Interviewer: What is the target?

Designer: A dehydratase from Pseudomonadota, possibly just one domain of it.

Interviewer: Here is its sequence: MPPLTRHTLAIYCGASGDHNPIHVDIDFAQSSGLDDVIAHGMLIMAYLGRLLTNSVRPSAIRSFDTRFQAMTKVGDSITASARVVEKYRNGDDRCIRIELAAVDQSGEVKATGTAVLALP

And the starting minibinder: SLRPFFFPFSYRDKNGRILPVLAALVEDDEDLDLAAAIAAAASRAAKNGEKYAVIILRDPETGKTTLAALIERKDPDSFSVRFIYRELQ

The two are predicted to dock like this:
């Protein structure tokens, strides 16, 4: 992913209704002891969801669970990754379980998740 | 980017309980960012103190629901999404 921008955070504030100034007002963020505004945790968890929706049709996704782990700052570059950890059958469905992680440029984990996909 | 359209809705859970939920209606078109729409619905539900949200995808050509997903806020830092692949009536 390209480095996170304040513009992306402003758009997400509108879409989510979360208008906390910590996400959009650099003067407020600095007065609170930060170097810059910070991302919404849910935006970073969305990067994990996008890894799935870019790879398979939504109808193949059975479940998707996510968990916030650490704060993401403006300028951080997030890499989402996935790894198959289980294959099994659920009735006629052939399913895989996937572990997901969103990691920044320094290797810090920002969010984790799991997903279940149905294979054709 | 277009925002989801939010409205109140009722959902029957796996135990047969009927729960009021926040529904997010989203067009299922070529510009859809489903992951962002799910995240926005989850954020809105969390801000409102709601445990559940449902995202509903609608085909703008036919008006039919193409996909629905139930979003559950498990705790302040985690969400669970389950996909419903049946047409909602």
């Amino acid at each position: 992913m390209p480095p996170l921008t304040r513009h992306t955070l402003a758009i997400y504030c509108g879409a989510s209704g979360d208008h906390n100034p910590i996400h959009v007002d650099i003067d407020f963020a600095q007065s609170s002891g930060l170097d810059d505004v910070i991302a919404h945790g849910m935006l970073i968890m969305a990067y994990l969801g996008r890894l799935l929706t870019n790879s398979v049709r939504p109808s193949a996704i059975r479940s998707f669970d996510t968990r916030f782990q650490a704060m993401t700052k403006v300028g951080d570059s997030i890499t989402a990754s996935a790894r198959v950890v289980e294959k099994y059958r659920n009735g006629d469905d052939r399913c895989i379980r996937i572990e997901l992680a969103a990691v920044d440029q320094s290797g810090e984990v920002k969010a984790t998740g799991t997903a279940v996909l149905a294979l054709p | 980017s277009l925002r989801p359209f939010f409205f109140p809705f009722s959902y029957r859970d796996k135990n047969g309980r009927i729960l009021p939920v926040l529904a997010a209606l989203v067009e299922d078109d070529e510009d859809l960012d489903l992951a962002a729409a799910i995240a926005a619905a989850a954020s809105r539900a969390a801000k409102n103190g709601e445990k559940y949200a449902v995202i509903i995808l609608r085909d703008p050509e036919t008006g039919k629901t193409t996909l629905a997903a139930l979003i559950e806020r498990k705790d302040p830092d985690s969400f669970s999404v389950r996909f419903i692949y049946r047409e909602l009536q």

Where is the site?

Designer: The binder's first helix lies against the target's helices, around Tyr12 and from Met42 to Thr53. Its fifth strand pairs with a target strand running through Phe64, Thr66 and Phe68. All structures, and all gains, losses and ties, are computed rather than measured.

Interviewer: Tell me if isoleucine in place of the binder's Ala40 is predicted to compromise binding.

Designer: No, it strengthens predicted binding and becomes the baseline. Both side chains rest on the target's Ala15, but isoleucine probably covers more of that nonpolar spot.

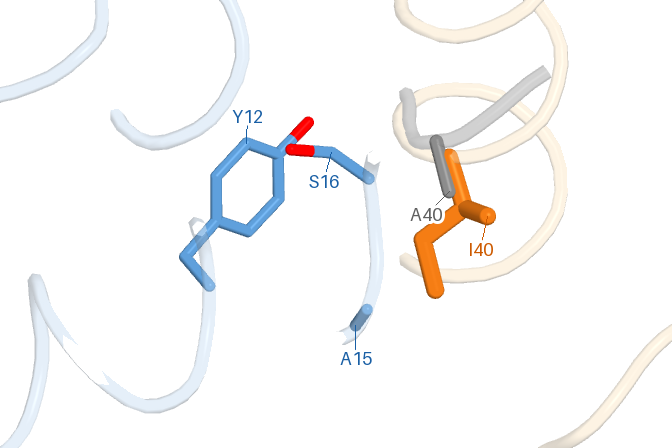
Isoleucine in place of Ala40 near the target's Tyr12, Ala15 and Ser16, with the old side chain gray, the new orange and the target blue. Throughout, dashed lines are the polar contacts of just the one model drawn; a bond that most other predictions lack is treated as absent in the text.

Interviewer: Do leucine in place of Ala39 and glutamate in place of Asp75 weaken or strengthen the modelled association?

Designer: They weaken it greatly, leaving no reliable bound arrangement. Ala39 nestles against the target's Met42 and Ala46, its backbone hydrogen-bonded to Tyr12, while Asp75 forms a salt bridge with the target's Arg67. Leucine may be too bulky, but either mutation could be responsible.

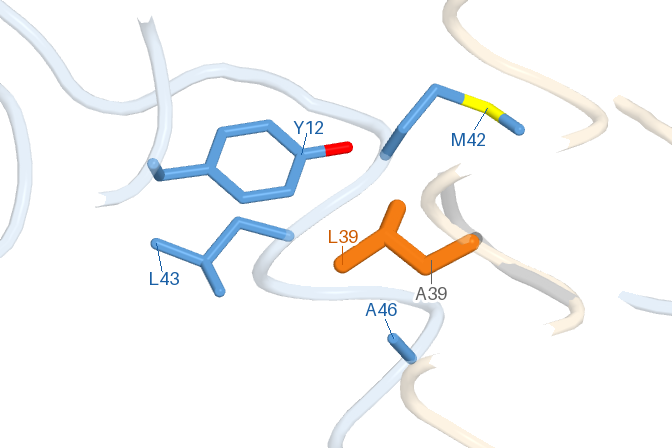
Leucine in place of Ala39, with the target's Tyr12, Met42 and Ala46.

Interviewer: True or false: lysine in place of Asp77, with threonine in place of Val81, weakens predicted binding.

Designer: False, it strengthens, and both are kept. Loop position 77 and strand position 81 retain their backbone hydrogen bonds to the target's Phe68 and Phe64, respectively. The binder's Ala35, Ala39 and Phe79 gain packing, though neither mutation can be credited alone.

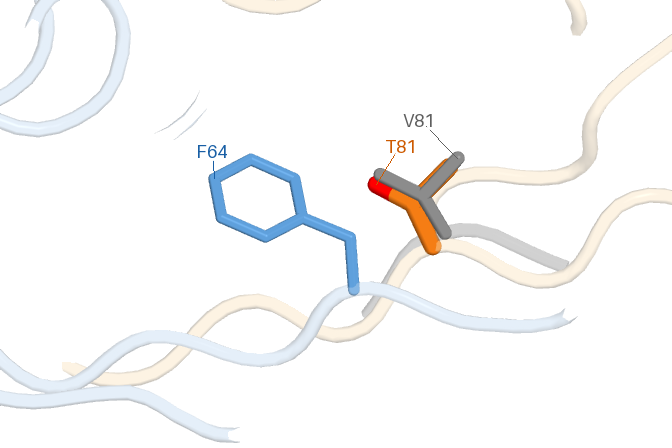
Threonine in place of Val81, beside the target's Phe64.

Interviewer: Tell me if leucine in place of Asp33 and isoleucine in place of Ala36 compromise binding.

Designer: Yes, severely, in the prediction. Leucine cannot make Asp33's salt bridge to the target's Arg50, and isoleucine only grazes the target's Ala46. The lost charge pair is a plausible cause.

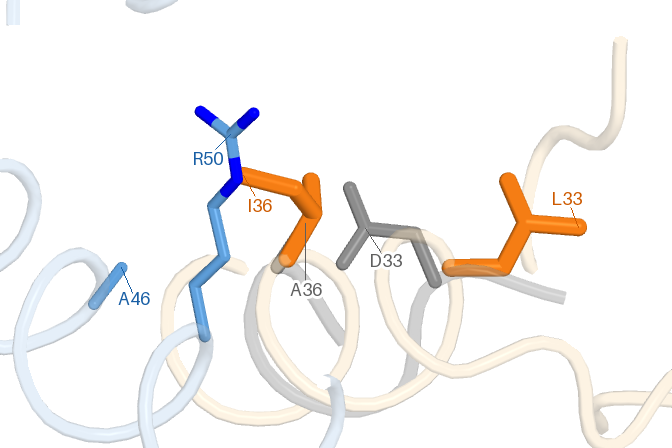
Leucine in place of Asp33 and isoleucine in place of Ala36, near the target's Ala46 and Arg50.

Interviewer: Does asparagine in place of Gln89 weaken or strengthen the association?

Designer: Neither, by prediction, so the baseline stays. Both amides, at the binder's tail, lack any lasting contact with the target.

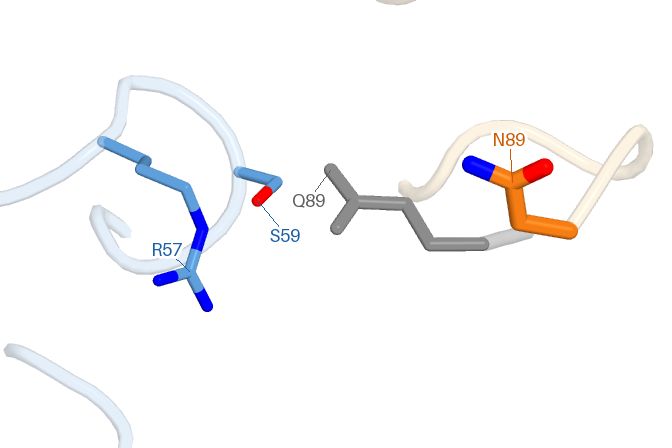
Asparagine in place of Gln89, with the target's Arg57 and Ser59.

Interviewer: True or false: tyrosine in place of Ser43, with isoleucine in place of Phe79, makes a weaker predicted binder.

Designer: True, much weaker. Tyrosine touches the target's Asp18, but the hydrogen bonds from Ser43 and Ala39 to the target's Tyr12 vanish. Phe79 spans the target's Met42, Met45 and Phe68, whereas isoleucine packs against only Met42. Either loss could matter.

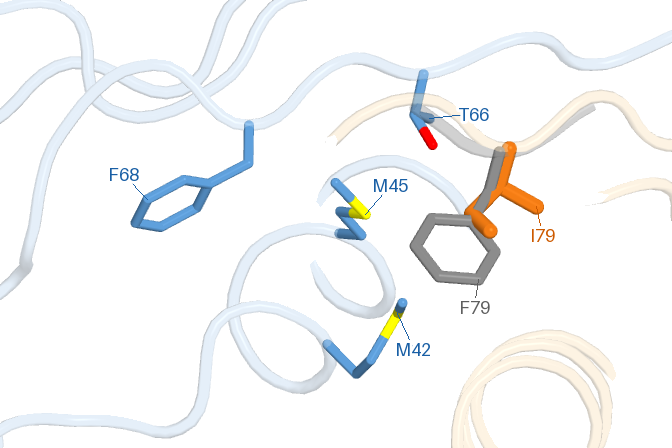
Isoleucine in place of Phe79, with the target's Met42, Met45 and Phe68.

Interviewer: Tell me if glycine in place of Ala39 compromises binding.

Designer: Yes, predicted binding falls sharply, with no dependable placement on the target. Glycine removes the methyl group tucked against the target's Tyr12, Met42 and Ala46, and may loosen the helix. Alongside the leucine trial, this suggests a space that fits alanine closely.

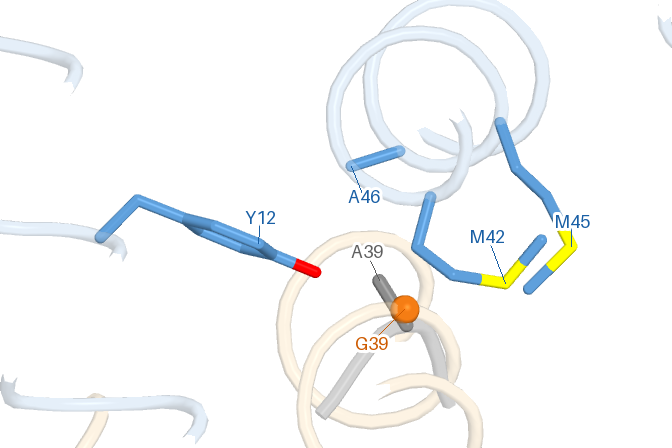
Glycine in place of Ala39, with the target's Tyr12, Met42 and Ala46.

Interviewer: Do leucine in place of Ala36 and glutamate in place of Arg82 weaken or strengthen the association?

Designer: They strengthen it in the model, and both join the baseline. Leucine reaches the ring of the target's Tyr12, though Ala39 stops packing there. Position 82 only brushes the target's Arg62, where glutamate may be the more compatible charge. Their shares can't be separated.

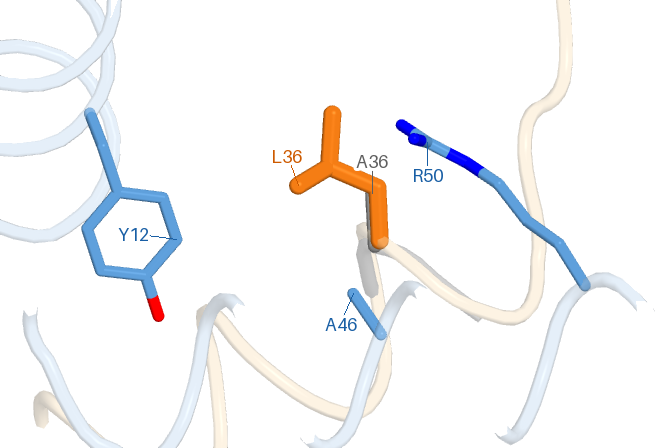
Leucine in place of Ala36, with the target's Tyr12, Ala46 and Arg50.

Interviewer: True or false: proline in place of Asp29, with leucine in place of Glu50, weakens predicted binding.

Designer: True. Neither loop position holds on to the target, before or after. Elsewhere the binder's Leu34 and Leu67 lose the target's Thr53 and Pro58, respectively, so the effect may be indirect.

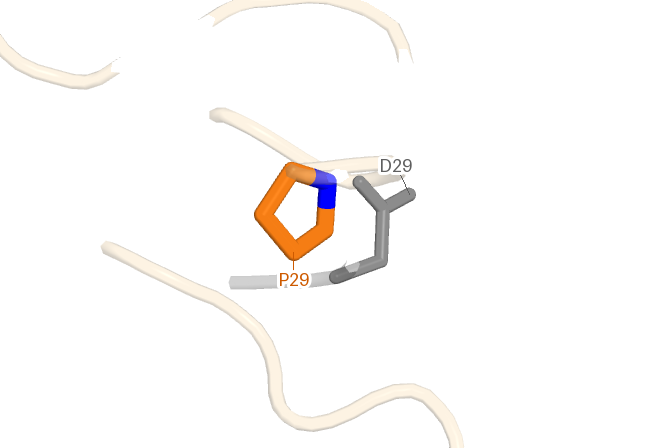
Proline in place of Asp29, with no target residue close enough to draw.

Interviewer: Tell me if glutamine in place of Ala35 and arginine in place of Lys47 compromise binding.

Designer: Yes, predicted binding drops. Glutamine adds the target's Thr53 to alanine's contacts with Ala46, Gly49 and Arg50, and arginine hydrogen-bonds to the backbone of the target's Gly17. But the binder's Leu34 loses its packing, perhaps because glutamine crowds it.

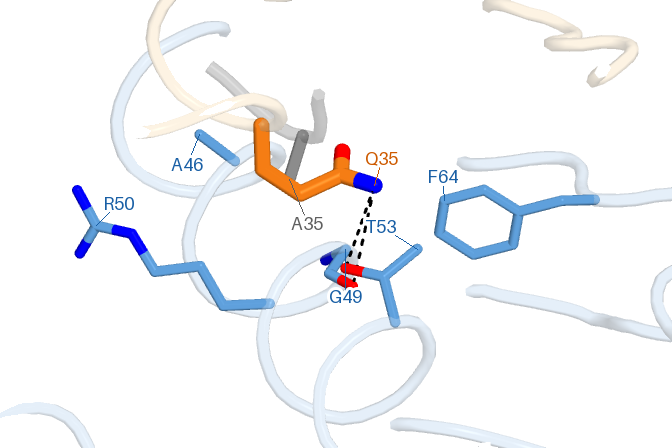
Glutamine in place of Ala35, with the target's Ala46, Gly49, Arg50 and Thr53.

Interviewer: Do tyrosine in place of Pro76 and lysine in place of Ser80 weaken or strengthen the association?

Designer: They are predicted to weaken it. Tyrosine loses proline's faint touch on the target's Phe68, and lysine, like serine, lies against the target's Asp65 without a salt bridge. Proline may help shape the binder's loop.

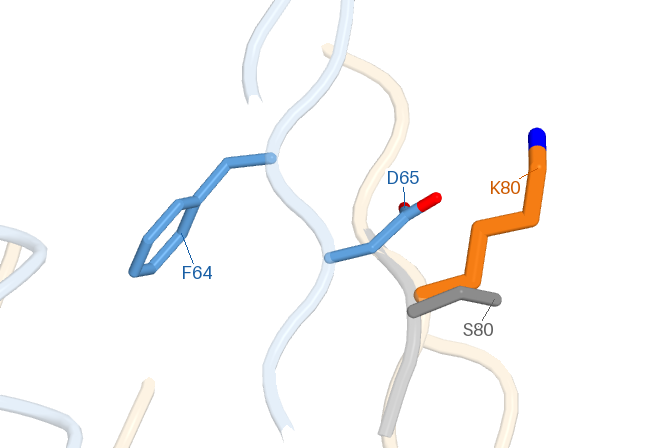
Lysine in place of Ser80, beside the target's Phe64 and Asp65.

Interviewer: True or false: glycine in place of Ala45 makes a weaker predicted binder.

Designer: True, far weaker. Neither residue steadily touches the target, yet the binder's Leu34, Leu67 and Phe79 all lose contacts. A more flexible helix is one possibility, but the cause is unclear.

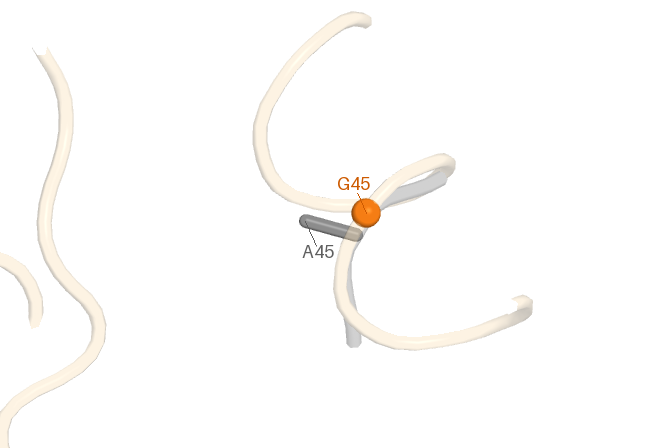
Glycine in place of Ala45, with no target residue near enough to show.

Interviewer: Tell me if serine in place of Ala35 compromises binding.

Designer: Yes, in the model. Serine hydrogen-bonds to the backbone of the target's Ala46 and Arg50 but stops packing on Ala46. Those backbone groups already have partners in their helix, so burying a hydroxyl probably costs more than it returns.

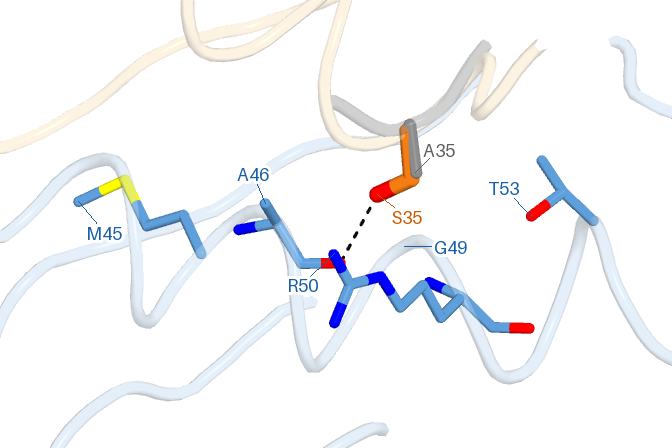
Serine in place of Ala35, with the target's Ala46, Gly49 and Arg50.

Interviewer: Do leucine in place of Ala35 and lysine in place of Ser78 weaken or strengthen the association?

Designer: They weaken it greatly, by prediction. Leucine trades the target's Ala46 and Arg50 for Thr53 and Phe64, suggesting a poor fit between the helices. Lysine replaces a hydrogen bond to the target's Arg67 with a nearby like charge. Both could hurt.

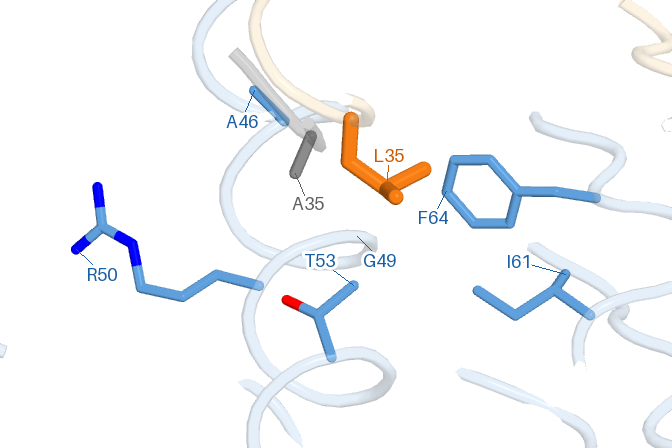
Leucine in place of Ala35, with the target's Gly49, Thr53 and Phe64.

Interviewer: True or false: valine in place of Lys47, with tyrosine in place of Phe79, weakens predicted binding.

Designer: False, it strengthens, and both carry forward. Position 47 shifts from the target's Gly17 to Asp18. Tyrosine keeps the ring's packing on the target's Met42, Met45 and Phe68, and the backbone bond to Thr66. These contacts don't reveal which mutation helps.

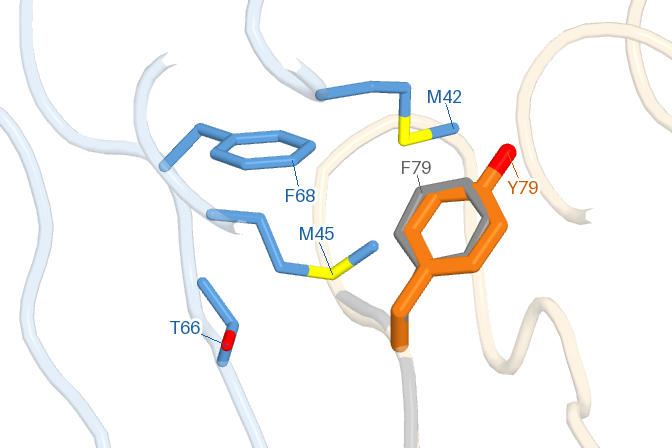
Tyrosine in place of Phe79, with the target's Met42, Met45, Thr66 and Phe68.

Interviewer: Tell me if glycine in place of Ala45 and threonine in place of Ser78 compromise binding.

Designer: No, predicted binding is about the same, and the baseline stays. Threonine preserves the hydrogen bond to the target's Arg67, and position 45 still has no stable target contact. Glycine's earlier cost evidently depends on context, whether the threonine or the newer baseline.

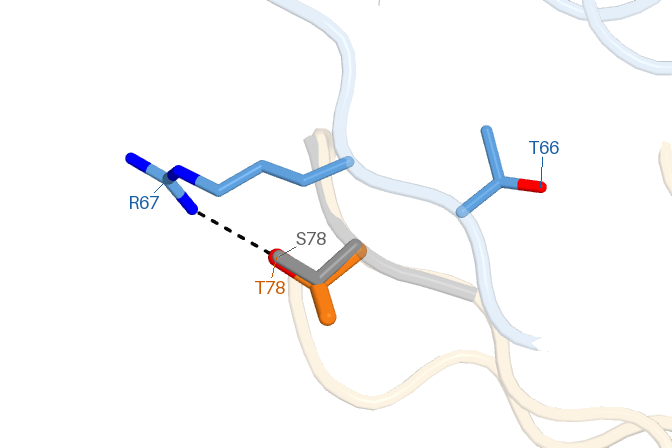
Threonine in place of Ser78, beside the target's Thr66 and Arg67.

Interviewer: Which design is best overall?

Designer: The one with Leu36, Ile40, Val47, Lys77, Tyr79, Thr81 and Glu82, predicted to bind far better than the start, with a confidently modelled interface.

Its sequence: SLRPFFFPFSYRDKNGRILPVLAALVEDDEDLDLALAIAIAASRAAVNGEKYAVIILRDPETGKTTLAALIERKDPKSYSTEFIYRELQ

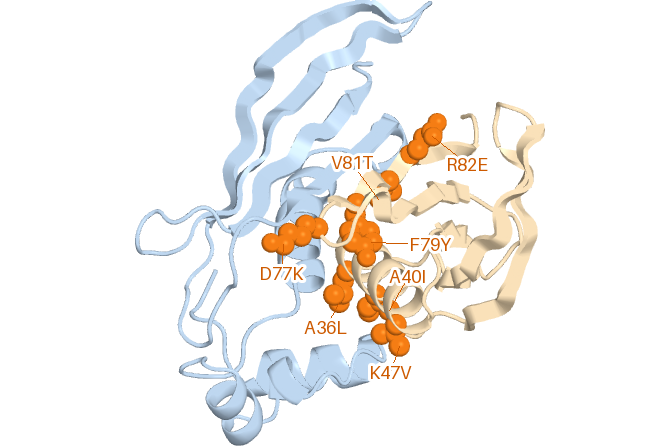
The final complex, target pale blue and binder pale orange, with side chains that differ from the start as orange spheres.

Interviewer: What does this target want from a binder?

Designer: On the binder's helix, the predictions favor alanine at 35 and 39, close against the target's Ala46. They favor larger nonpolar side chains at 40 and probably 36, covering the target's Ala15 and Tyr12, with Leu34 on its Thr53 and Pro58.

Along the strand, they favor backbone pairing through 77, 79, 81 and 83, and an aromatic ring at 79 over the target's Met42, Met45 and Phe68. The polar contacts that seem worth keeping are Asp33 to the target's Arg50, Ser43 to its Tyr12, and Asp75 and a small hydroxyl at 78 to its Arg67, though none is tested alone.

They count against serine at 35 and glycine at 39, and probably against bulk at either position or positive charge at 78. Glycine at 45 is risky, even without touching the target.